Student: Which surface does this nanobody cover on its target, the archaeal molybdenum cofactor biosynthesis protein MoaB?

The target is: MKMEEHKRHSYRLKFSVVTVSTTRNEKNDESGRLIMDILEKNGIEVSHYSIVKDDILEIRNALFSSAKRSDVIIFNGGTGISKNDVTPEALTPFLRHIPGFGEMFRLLSYQEIGVSAMMSRAIAGIFNGKVVFAIPGSPSACRLAVERIILPEINHIWYEINKE

The starting binder is: EVQLLESGGGEVQPGGSLRLSCAASGSTSTYNLMSWYRQAPGKQREWVSTIYSGGSTSYAESVKGRFTISRDNAKNTLYLQMSSLRAEDTAVYYCARIDWSLFSSPGVRIYWGQGTLVTVKP

Co-folded model of the target and the binder:
């Protein structure tokens, strides 16, 4: 299918939202709620939502569970440079890396927080035909990633990974 | 090599309108994004608006409802329609083309124009 034709089609992709945090729960997960609100306002089904601790095995289990239930998985949290920030380490061995996402995120983030953007280890990749994003856990970072990168480009990304 | 040339800047009264243009030459990629940025004297360059390859758009909060980004693919030209201009919109406006790839490194390459000055009179 040609690129112009895909610009006219809207895929009906199911999204999972996974919050990675040792301290957040469903009552105080402002960022998880923000992501789901943005997706729902855009007519996108959120088929799964979970909160897991900053633990490699828990993050991996969430990846595997979410991949069975959705086409796109957004992890928020655990992407900084502190000792407990392990989301990139948990996910990277399973992903075919999409370098452009992290580079774009840091480019856009630089304009808000300057060189501190270098401390954001945001990544994206492909796992078993599913698109996976890992983004910082702050509400402003989640809005940036979802509104300015993920939503505008997800149909294009989906087309590219599924074309023959 | 991609080259970008902005035009359409000038002086305008508060509340007025201007339309900026950015002519692009060189290679065209199916994955490029086009953006406007601006830099006021003594301030950091800030993002204004982006149009994506699929046609969707996004705007900085400070310009939502006043600025409209668009692109004419046949003319390879990016536009910024500015209305309800304010003194704080005074800046040099830069066009940027952002090429990105899914699986190559570097994943992002950015091309900048030289800028066009917009002055909103006091």
């Amino acid at each position: 299918m040609k690129m112009e034709e895909h610009k006219r089609h809207s895929y009906r992709l199911k999204f999972s939202v996974v919050t990675v945090s040792t301290t957040r729960n469903e009552k105080n997960d402002e960022s998880g709620r923000l992501i789901m609100d943005i997706l729902e306002k855009n007519g996108i089904e959120v088929s799964h939502y979970s909160i897991v601790k900053d633990d490699i095995l828990e993050i991996r289990n969430a990846l595997f569970s979410s991949a069975k239930r959705s086409d796109v998985i957004i992890f928020n949290g655990g992407t900084g440079i502190s000792k407990n920030d392990v989301t990139p380490e948990a996910l990277t061995p399973f992903l075919r890396h999409i370098p452009g996402f992290g580079e774009m995120f840091r480019l856009l983030s630089y304009q808000e927080i300057g060189v501190s953007a270098m401390m954001s280890r945001a990544i994206a990749g492909i796992f078993n035909g599913k698109v996976v994003f890992a983004i910082p856990g702050s509400p402003s970072a989640c809005r940036l990633a979802v509104e300015r990168i993920i939503l505008p480009e997800i149909n294009h990304i989906w087309y590219e990974i599924n074309k023959e | 090599e991609v080259q970008l040339l902005e035009s359409g800047g000038g002086e305008v009264q508060p509340g007025g309108s201007l339309r900026l243009s950015c002519a692009a030459s060189g290679s065209t990629s199916t994955y490029n994004l086009m953006s406007w940025y601006r830099q006021a004297p003594g301030k950091q360059r800030e993002w204004v608006s982006t149009i994506y390859s699929g046609g969707s758009t996004s705007y900085a909060e400070s310009v939502k409802g006043r600025f409209t980004i668009s692109r004419d693919n046949a003319k390879n030209t990016l536009y910024l329609q500015m209305s309800s201009l304010r003194a704080e919109d005074t800046a040099v406006y830069y066009c940027a083309r952002i090429d990105w790839s899914l699986f190559s490194s570097p994943g992002v390459r950015i091309y900048w124009g030289q800028g066009t000055l917009v002055t909103v009179k006091p």

Tutor: A mostly helical face, mixing hydrophobic and charged side chains. Every structure and effect here is computed, not measured. Numbering is sequential along each chain, with no antibody scheme. Each mutant builds on the best design so far, the baseline.

Student: In CDR2, Gly54 grazes target Lys7, and Ser58 has no steady partner. Does Gly54Trp+Ser58Thr reduce the binder's hold?

Tutor: No, the predicted hold becomes far firmer, and this is the new baseline. Trp54 lies against target Arg8, Asn155, His156 and Tyr159, hydrogen-bonding to His156, while Thr58 brushes target Glu147 and Pro152. The broad indole plausibly covers surface that glycine leaves bare, though neither edit is isolated.

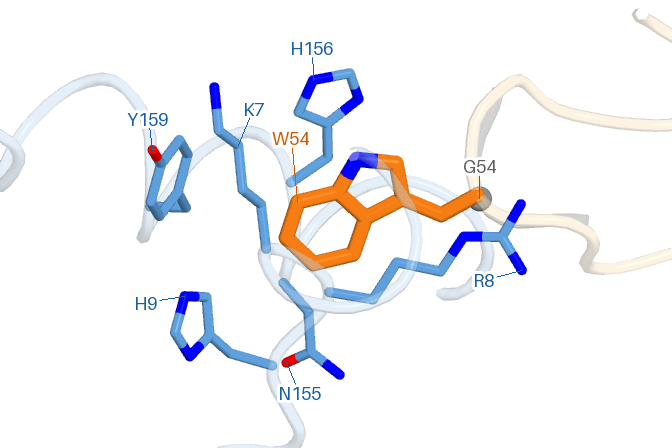
Gly54Trp, with the old residue gray, the new orange, and target residues including Arg8, His156 and Tyr159 blue. These views use one predicted model apiece and draw its polar contacts as dashes; some don't hold up in repeat predictions, and the text doesn't count them.

Student: Ser105 in CDR3 skims target Pro99 and Glu103. Would you expect Ser105Asn to destabilise the complex?

Tutor: Yes, severe destabilisation is predicted. The binder cannot be placed reliably, and those light contacts don't explain why.

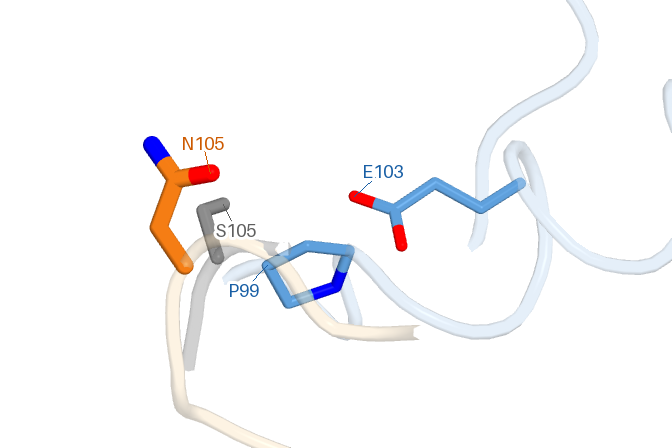
Ser105Asn beside target Pro99 and Glu103.

Student: In CDR2, Tyr52 rests on target Arg148, Pro152 and Glu153, hydrogen-bonding to Arg148's backbone, and Ser53 hydrogen-bonds to target His156. Would Tyr52Phe+Ser53Trp disrupt binding?

Tutor: Yes, predicted binding is badly disrupted. No dependable arrangement emerges, perhaps because both bonding hydroxyls disappear and tryptophan adds bulk.

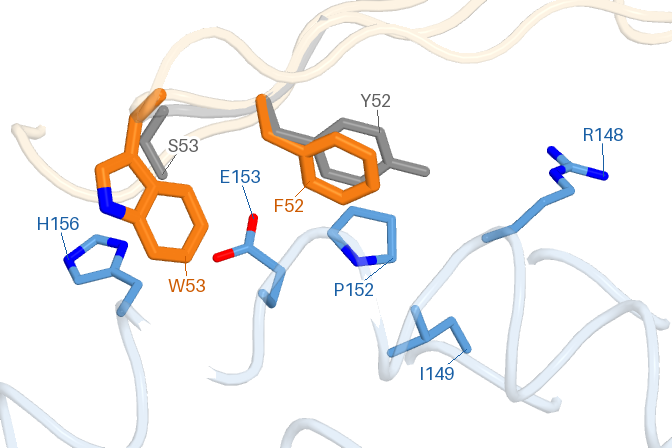
Tyr52Phe+Ser53Trp overlaid on the baseline pose, near target Arg148, Pro152 and His156.

Student: Ser104 in CDR3 just reaches target Pro99. How does binding shift, if at all, with Ser104Gly?

Tutor: It shifts sharply downward in the prediction. Gly104 has no lasting contact, and Trp54 leaves target Asn155. Glycine may make the loop too flexible.

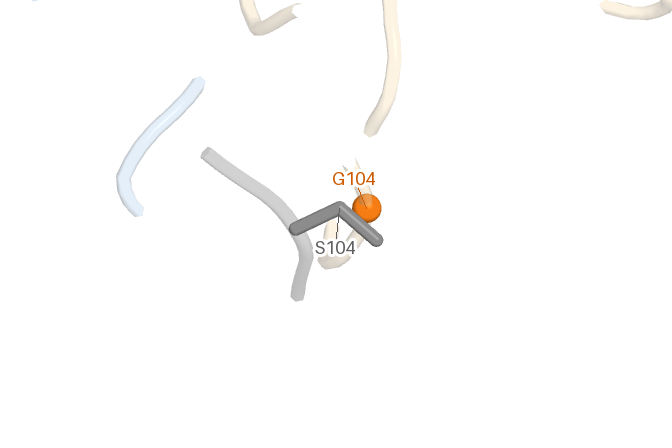
Ser104Gly, with no target residue close enough to draw.

Student: Ser56 in CDR2 sits on target Pro152, and Leu102 in CDR3 on target Ile98 and Glu160. Does Ser56Asp+Leu102Ile bind more tightly or more loosely than the baseline?

Tutor: Far more loosely, as modelled, with no trustworthy placement. The added charge or the altered branching could be responsible.

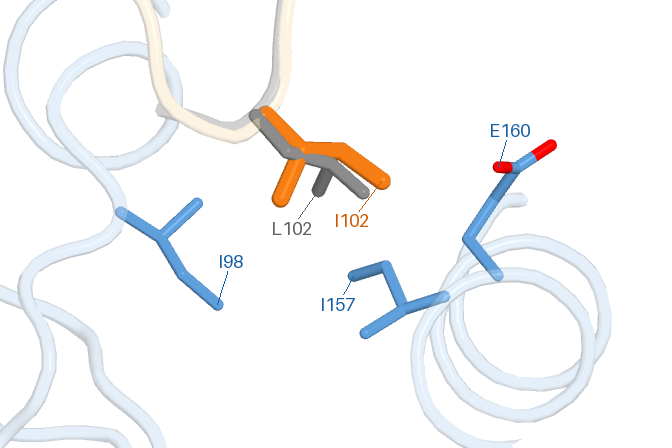
Leu102Ile beside target Ile98, Ile157 and Glu160.

Student: Ser104 grazes target Pro99, and Gly107, also in CDR3, hydrogen-bonds through its backbone to target Glu103. Would Ser104Asn+Gly107Ile be an upgrade?

Tutor: No, a large predicted downgrade. The docking is uncertain, but isoleucine may resist a backbone shape that glycine allows.

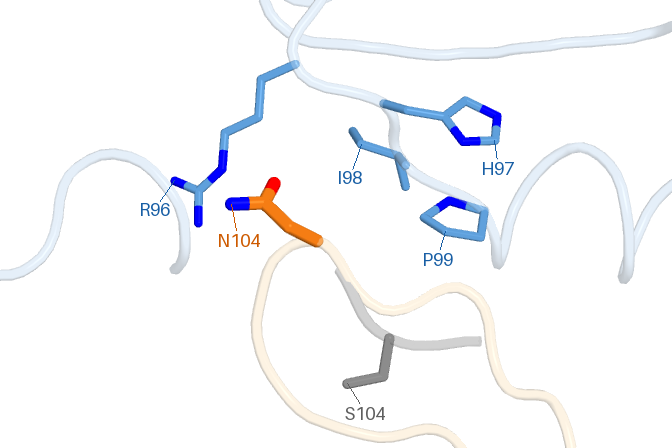
Ser104Asn overlaid on the baseline pose, near target Arg96 and Pro99.

Student: Leu102 meets target Ile98 and Glu160, while Pro106 in the same loop brushes target Glu103. Does Leu102Tyr+Pro106Arg reduce the hold?

Tutor: Yes, the computed hold is greatly reduced, and the binder's position is unresolved. Tyrosine may crowd leucine's site, or losing proline may loosen CDR3.

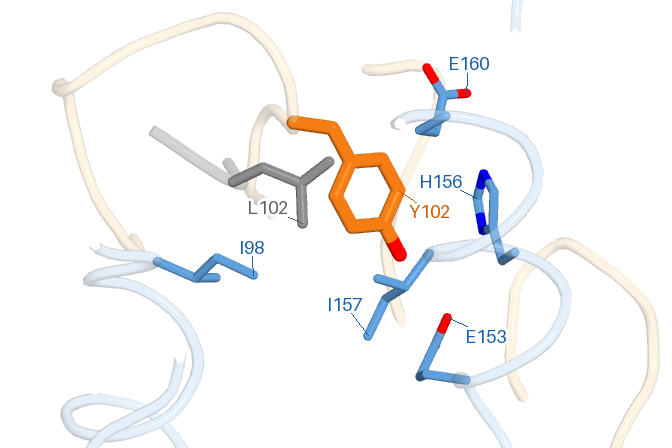
Leu102Tyr overlaid on the baseline pose, near target Ile98, Ile157 and Glu160.

Student: Tyr52 lies across target Arg148, Pro152 and Glu153. Would you expect Tyr52Asp to destabilise the complex?

Tutor: Yes, the modelled complex is much less stable, with no convincing fit. A carboxylate near target Glu153 is probably repelled, and cannot donate tyrosine's hydrogen bond.

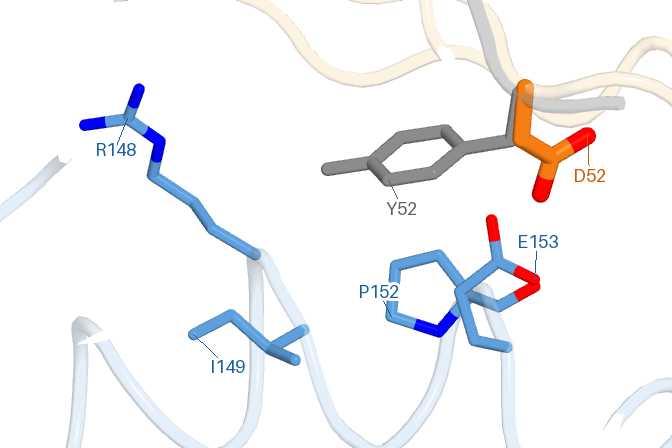
Tyr52Asp overlaid on the baseline pose, near target Arg148, Pro152 and Glu153.

Student: Val108 in CDR3 nestles against target Gly100, Glu103 and Met104, its backbone bonding to Glu103. Would Val108Ile disrupt binding?

Tutor: No, it enhances predicted binding and joins the baseline. Ile108 keeps those contacts, and framework Tyr37 gains a hydrogen bond to target Gln111. The extra carbon probably fills this hydrophobic spot better.

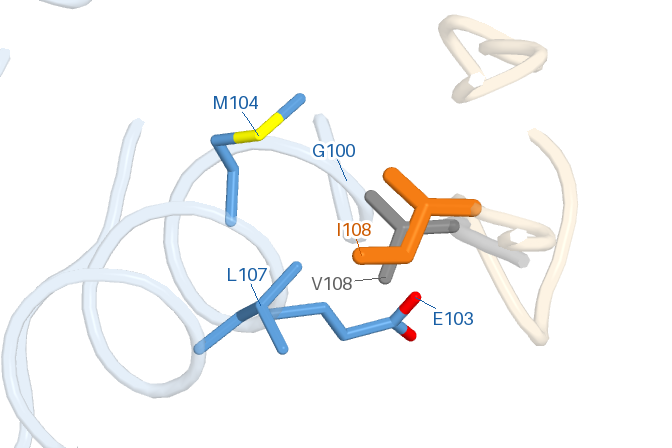
Val108Ile beside target Gly100, Glu103, Met104 and Leu107.

Student: Ser56 rests on target Pro152. How does binding shift with Ser56Tyr?

Tutor: Predicted binding shifts downward. Tyr56 keeps that contact, but Trp54 loses its backbone hydrogen bond to target Arg8 and its packing against target Asn155 and Tyr159. The new ring may nudge it aside.

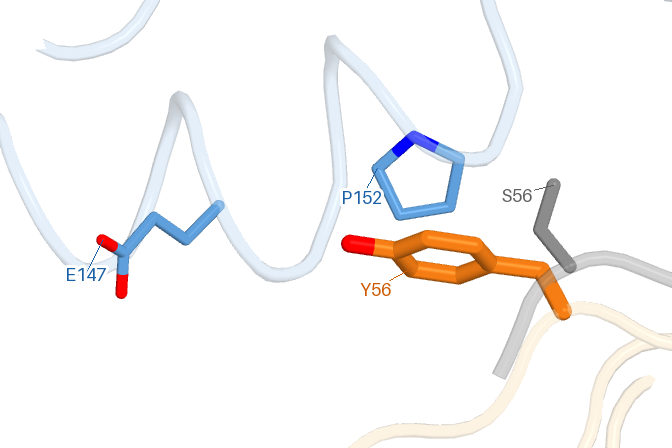
Ser56Tyr beside target Glu147 and Pro152.

Student: Tyr52 bonds to the backbone of target Arg148, and Ser104 skims target Pro99. Does Tyr52Trp+Ser104Gly bind more tightly or more loosely?

Tutor: Much more loosely, by prediction, and without a reliable placement. Ser104Gly is already harmful alone, so tryptophan's share is unclear.

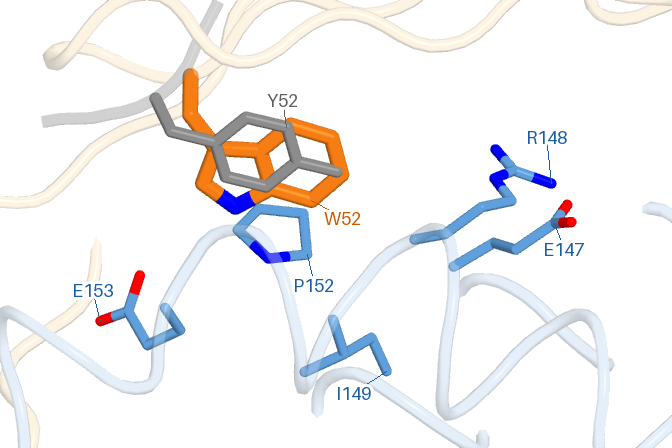
Tyr52Trp beside target Arg148, Pro152 and Glu153.

Student: Tyr31 in CDR1 contacts target His156 and hydrogen-bonds to target Glu160. Trp54 spans target Arg8, Asn155, His156 and Tyr159. Suppose someone swaps in Tyr31Leu+Trp54Tyr. Is that an upgrade?

Tutor: No, a steep computed downgrade, leaving the arrangement in doubt. Both side chains shrink, which probably sacrifices packing and hydrogen bonds along that helix.

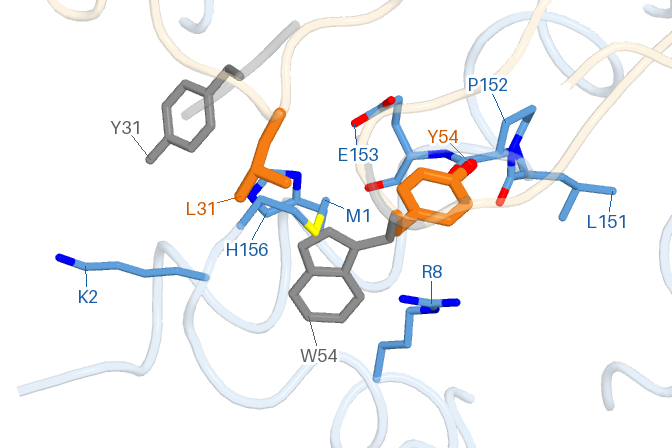
Tyr31Leu+Trp54Tyr overlaid on the baseline pose, near target Arg8, Pro152 and His156.

Student: Tyr52 bonds to target Arg148, and Ser53 now only grazes target Glu153 and His156. Does Tyr52Phe+Ser53Phe reduce the hold?

Tutor: Yes, the predicted hold is much reduced. Phe52 keeps target Pro152 and Glu153 but loses Arg148. Phe53 reaches target Met3, and Trp54 trades target Arg8 for His6, suggesting that added bulk rearranges the loop's fit.

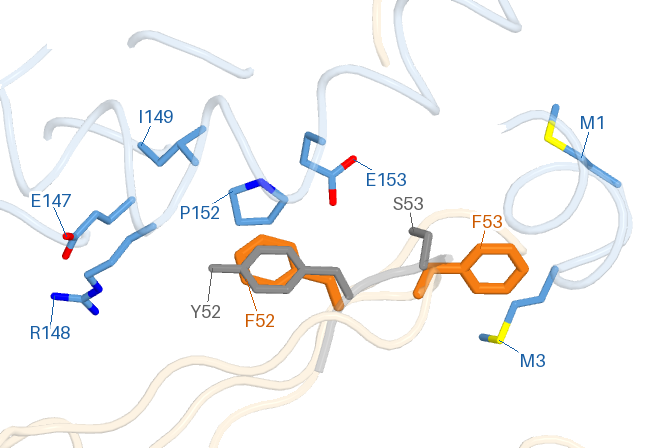
Tyr52Phe+Ser53Phe near target Met3, Arg148, Pro152 and Glu153.

Student: Trp54 covers the patch around target His156, and Phe103 in CDR3 lies on target Arg96, Ile98 and Ile126. Would Trp54His+Phe103Glu destabilise the complex?

Tutor: Yes, strong destabilisation is expected. His54 instead touches target Pro152 and bonds to its backbone, while Glu103 of the binder finds no steady partner. Histidine may be too small, and glutamate too polar for the isoleucines.

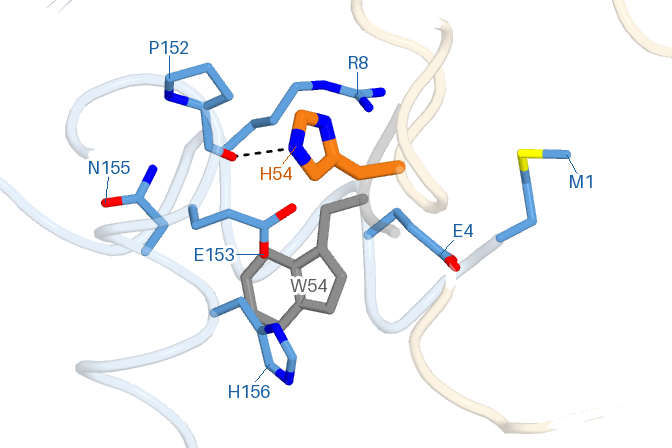
Trp54His near target Arg8, Pro152 and His156.

Student: Tyr52 covers target Arg148, Pro152 and Glu153, and Gly55 in the same loop brushes target Arg8. Would Tyr52Ser+Gly55Tyr disrupt binding?

Tutor: No, modelled binding is enhanced, and both edits enter the baseline. Ser52 touches target Pro152 and hydrogen-bonds to its backbone, while Tyr55 has no consistent contact. Binder Leu33 gains target Glu153, binder Trp47 gains target Glu147, and Tyr37 switches its bond from target Gln111 to Arg148. A smaller residue 52 may let this face settle closer, though the edits aren't separated.

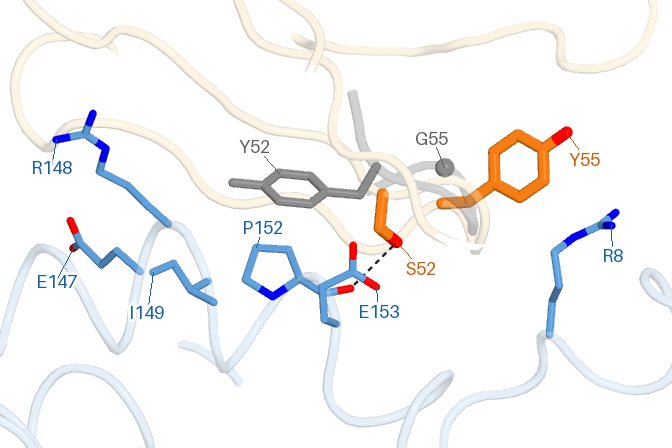
Tyr52Ser+Gly55Tyr near target Arg8, Arg148 and Pro152.

Student: Tyr59 in CDR2 skims target Glu147. Ser105 now rests on target Pro99 and hydrogen-bonds to target Glu103. How does binding shift with Tyr59Lys+Ser105Val?

Tutor: Predicted binding hardly shifts, so the baseline stays. Lys59 and Val105 touch those same partners lightly, suggesting that serine's hydrogen bond is dispensable here.

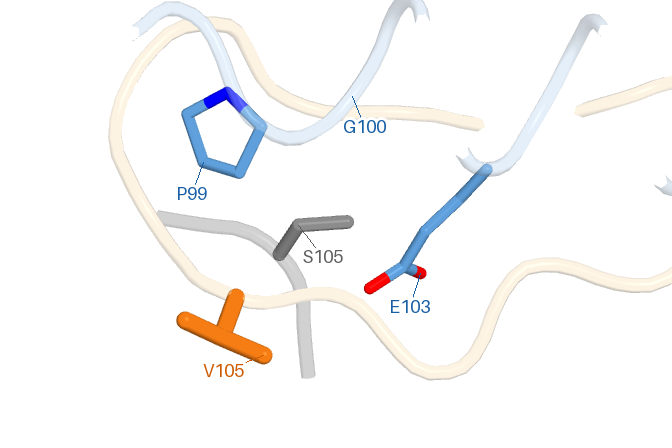
Ser105Val beside target Pro99, Gly100 and Glu103.

Student: Ser52 bonds to target Pro152, and Trp54 lies on target Asn155, His156 and Tyr159. Does Ser52Lys+Trp54Gln bind more tightly or more loosely?

Tutor: Far more loosely, as computed. The binder moves, Lys52 bonds to target His156, and Gln54 holds nothing steadily. Both lysine's length and the missing indole could contribute.

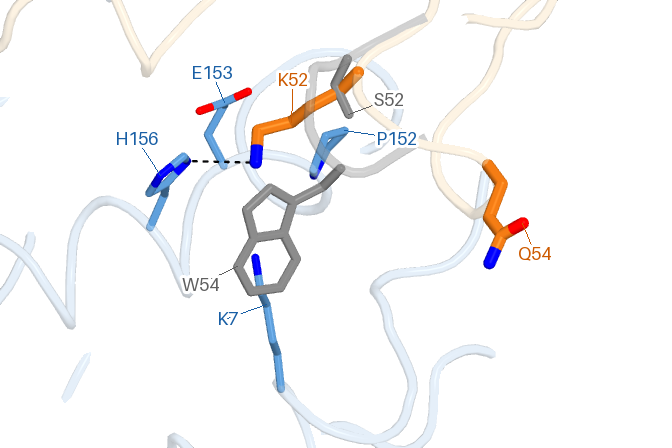
Ser52Lys+Trp54Gln near target Pro152 and His156, with the baseline binder overlaid on the new pose.

Student: Trp54 occupies that same patch, while Tyr55 has no regular partner. Would Trp54Gly+Tyr55Gly be an upgrade?

Tutor: No, a major predicted downgrade. Gly54 merely grazes target Lys7 and His156, Gly55 stays unengaged, and binder Trp47, Thr50 and Thr58 lose some packing. Lost aromatic surface and a floppier loop are plausible causes.

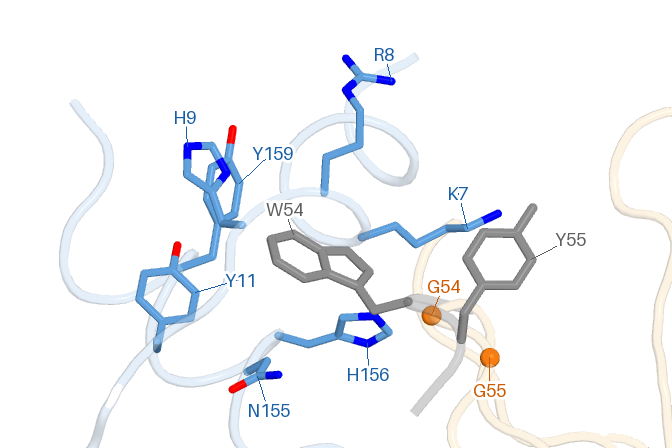
Trp54Gly+Tyr55Gly near target Lys7, Asn155, His156 and Tyr159.

Student: Which design ranks best overall?

Tutor: The one carrying Tyr52Ser+Gly54Trp+Gly55Tyr+Ser58Thr+Val108Ile, predicted to bind far better than the start, with a confidently modelled interface.

Its sequence is: EVQLLESGGGEVQPGGSLRLSCAASGSTSTYNLMSWYRQAPGKQREWVSTISSWYSTTYAESVKGRFTISRDNAKNTLYLQMSSLRAEDTAVYYCARIDWSLFSSPGIRIYWGQGTLVTVKP

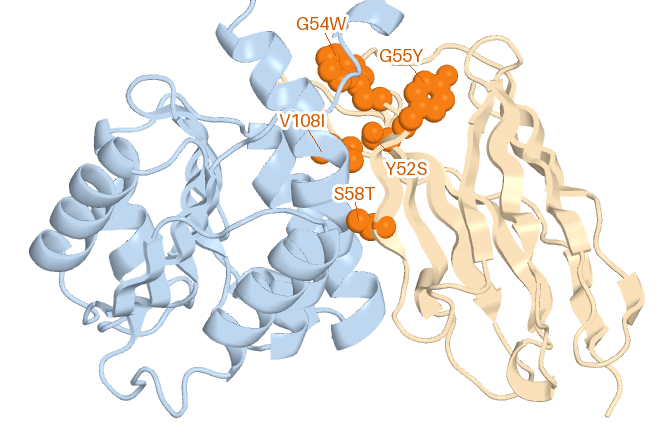
The whole final complex, with the target pale blue, the binder pale orange and side chains that differ from the start as orange spheres.

Student: What does this target want from a binder?

Tutor: In CDR2, the predictions favor tryptophan at 54, against target Asn155, His156 and Tyr159. Every replacement fares badly, although each comes with another edit. Around target Pro152 they favor small hydroxyl residues: Ser52 (paired with Tyr55), Ser56 and Thr58. In CDR1, Tyr31 covers target His156 and Glu160.

In CDR3 they favor hydrophobic side chains: Ile108 over valine against target Met104, Leu102 on target Ile98, and Phe103 on target Arg96 and Ile126. Binder Trp100 lies on target Met104 and Ile157, but no mutant tests it.

They argue against Asp52, Tyr56, Gly104 and Asn105 in the binder and, less certainly because the edits are paired, against bulky rings at 53 or replacing Leu102, Phe103 or Gly107.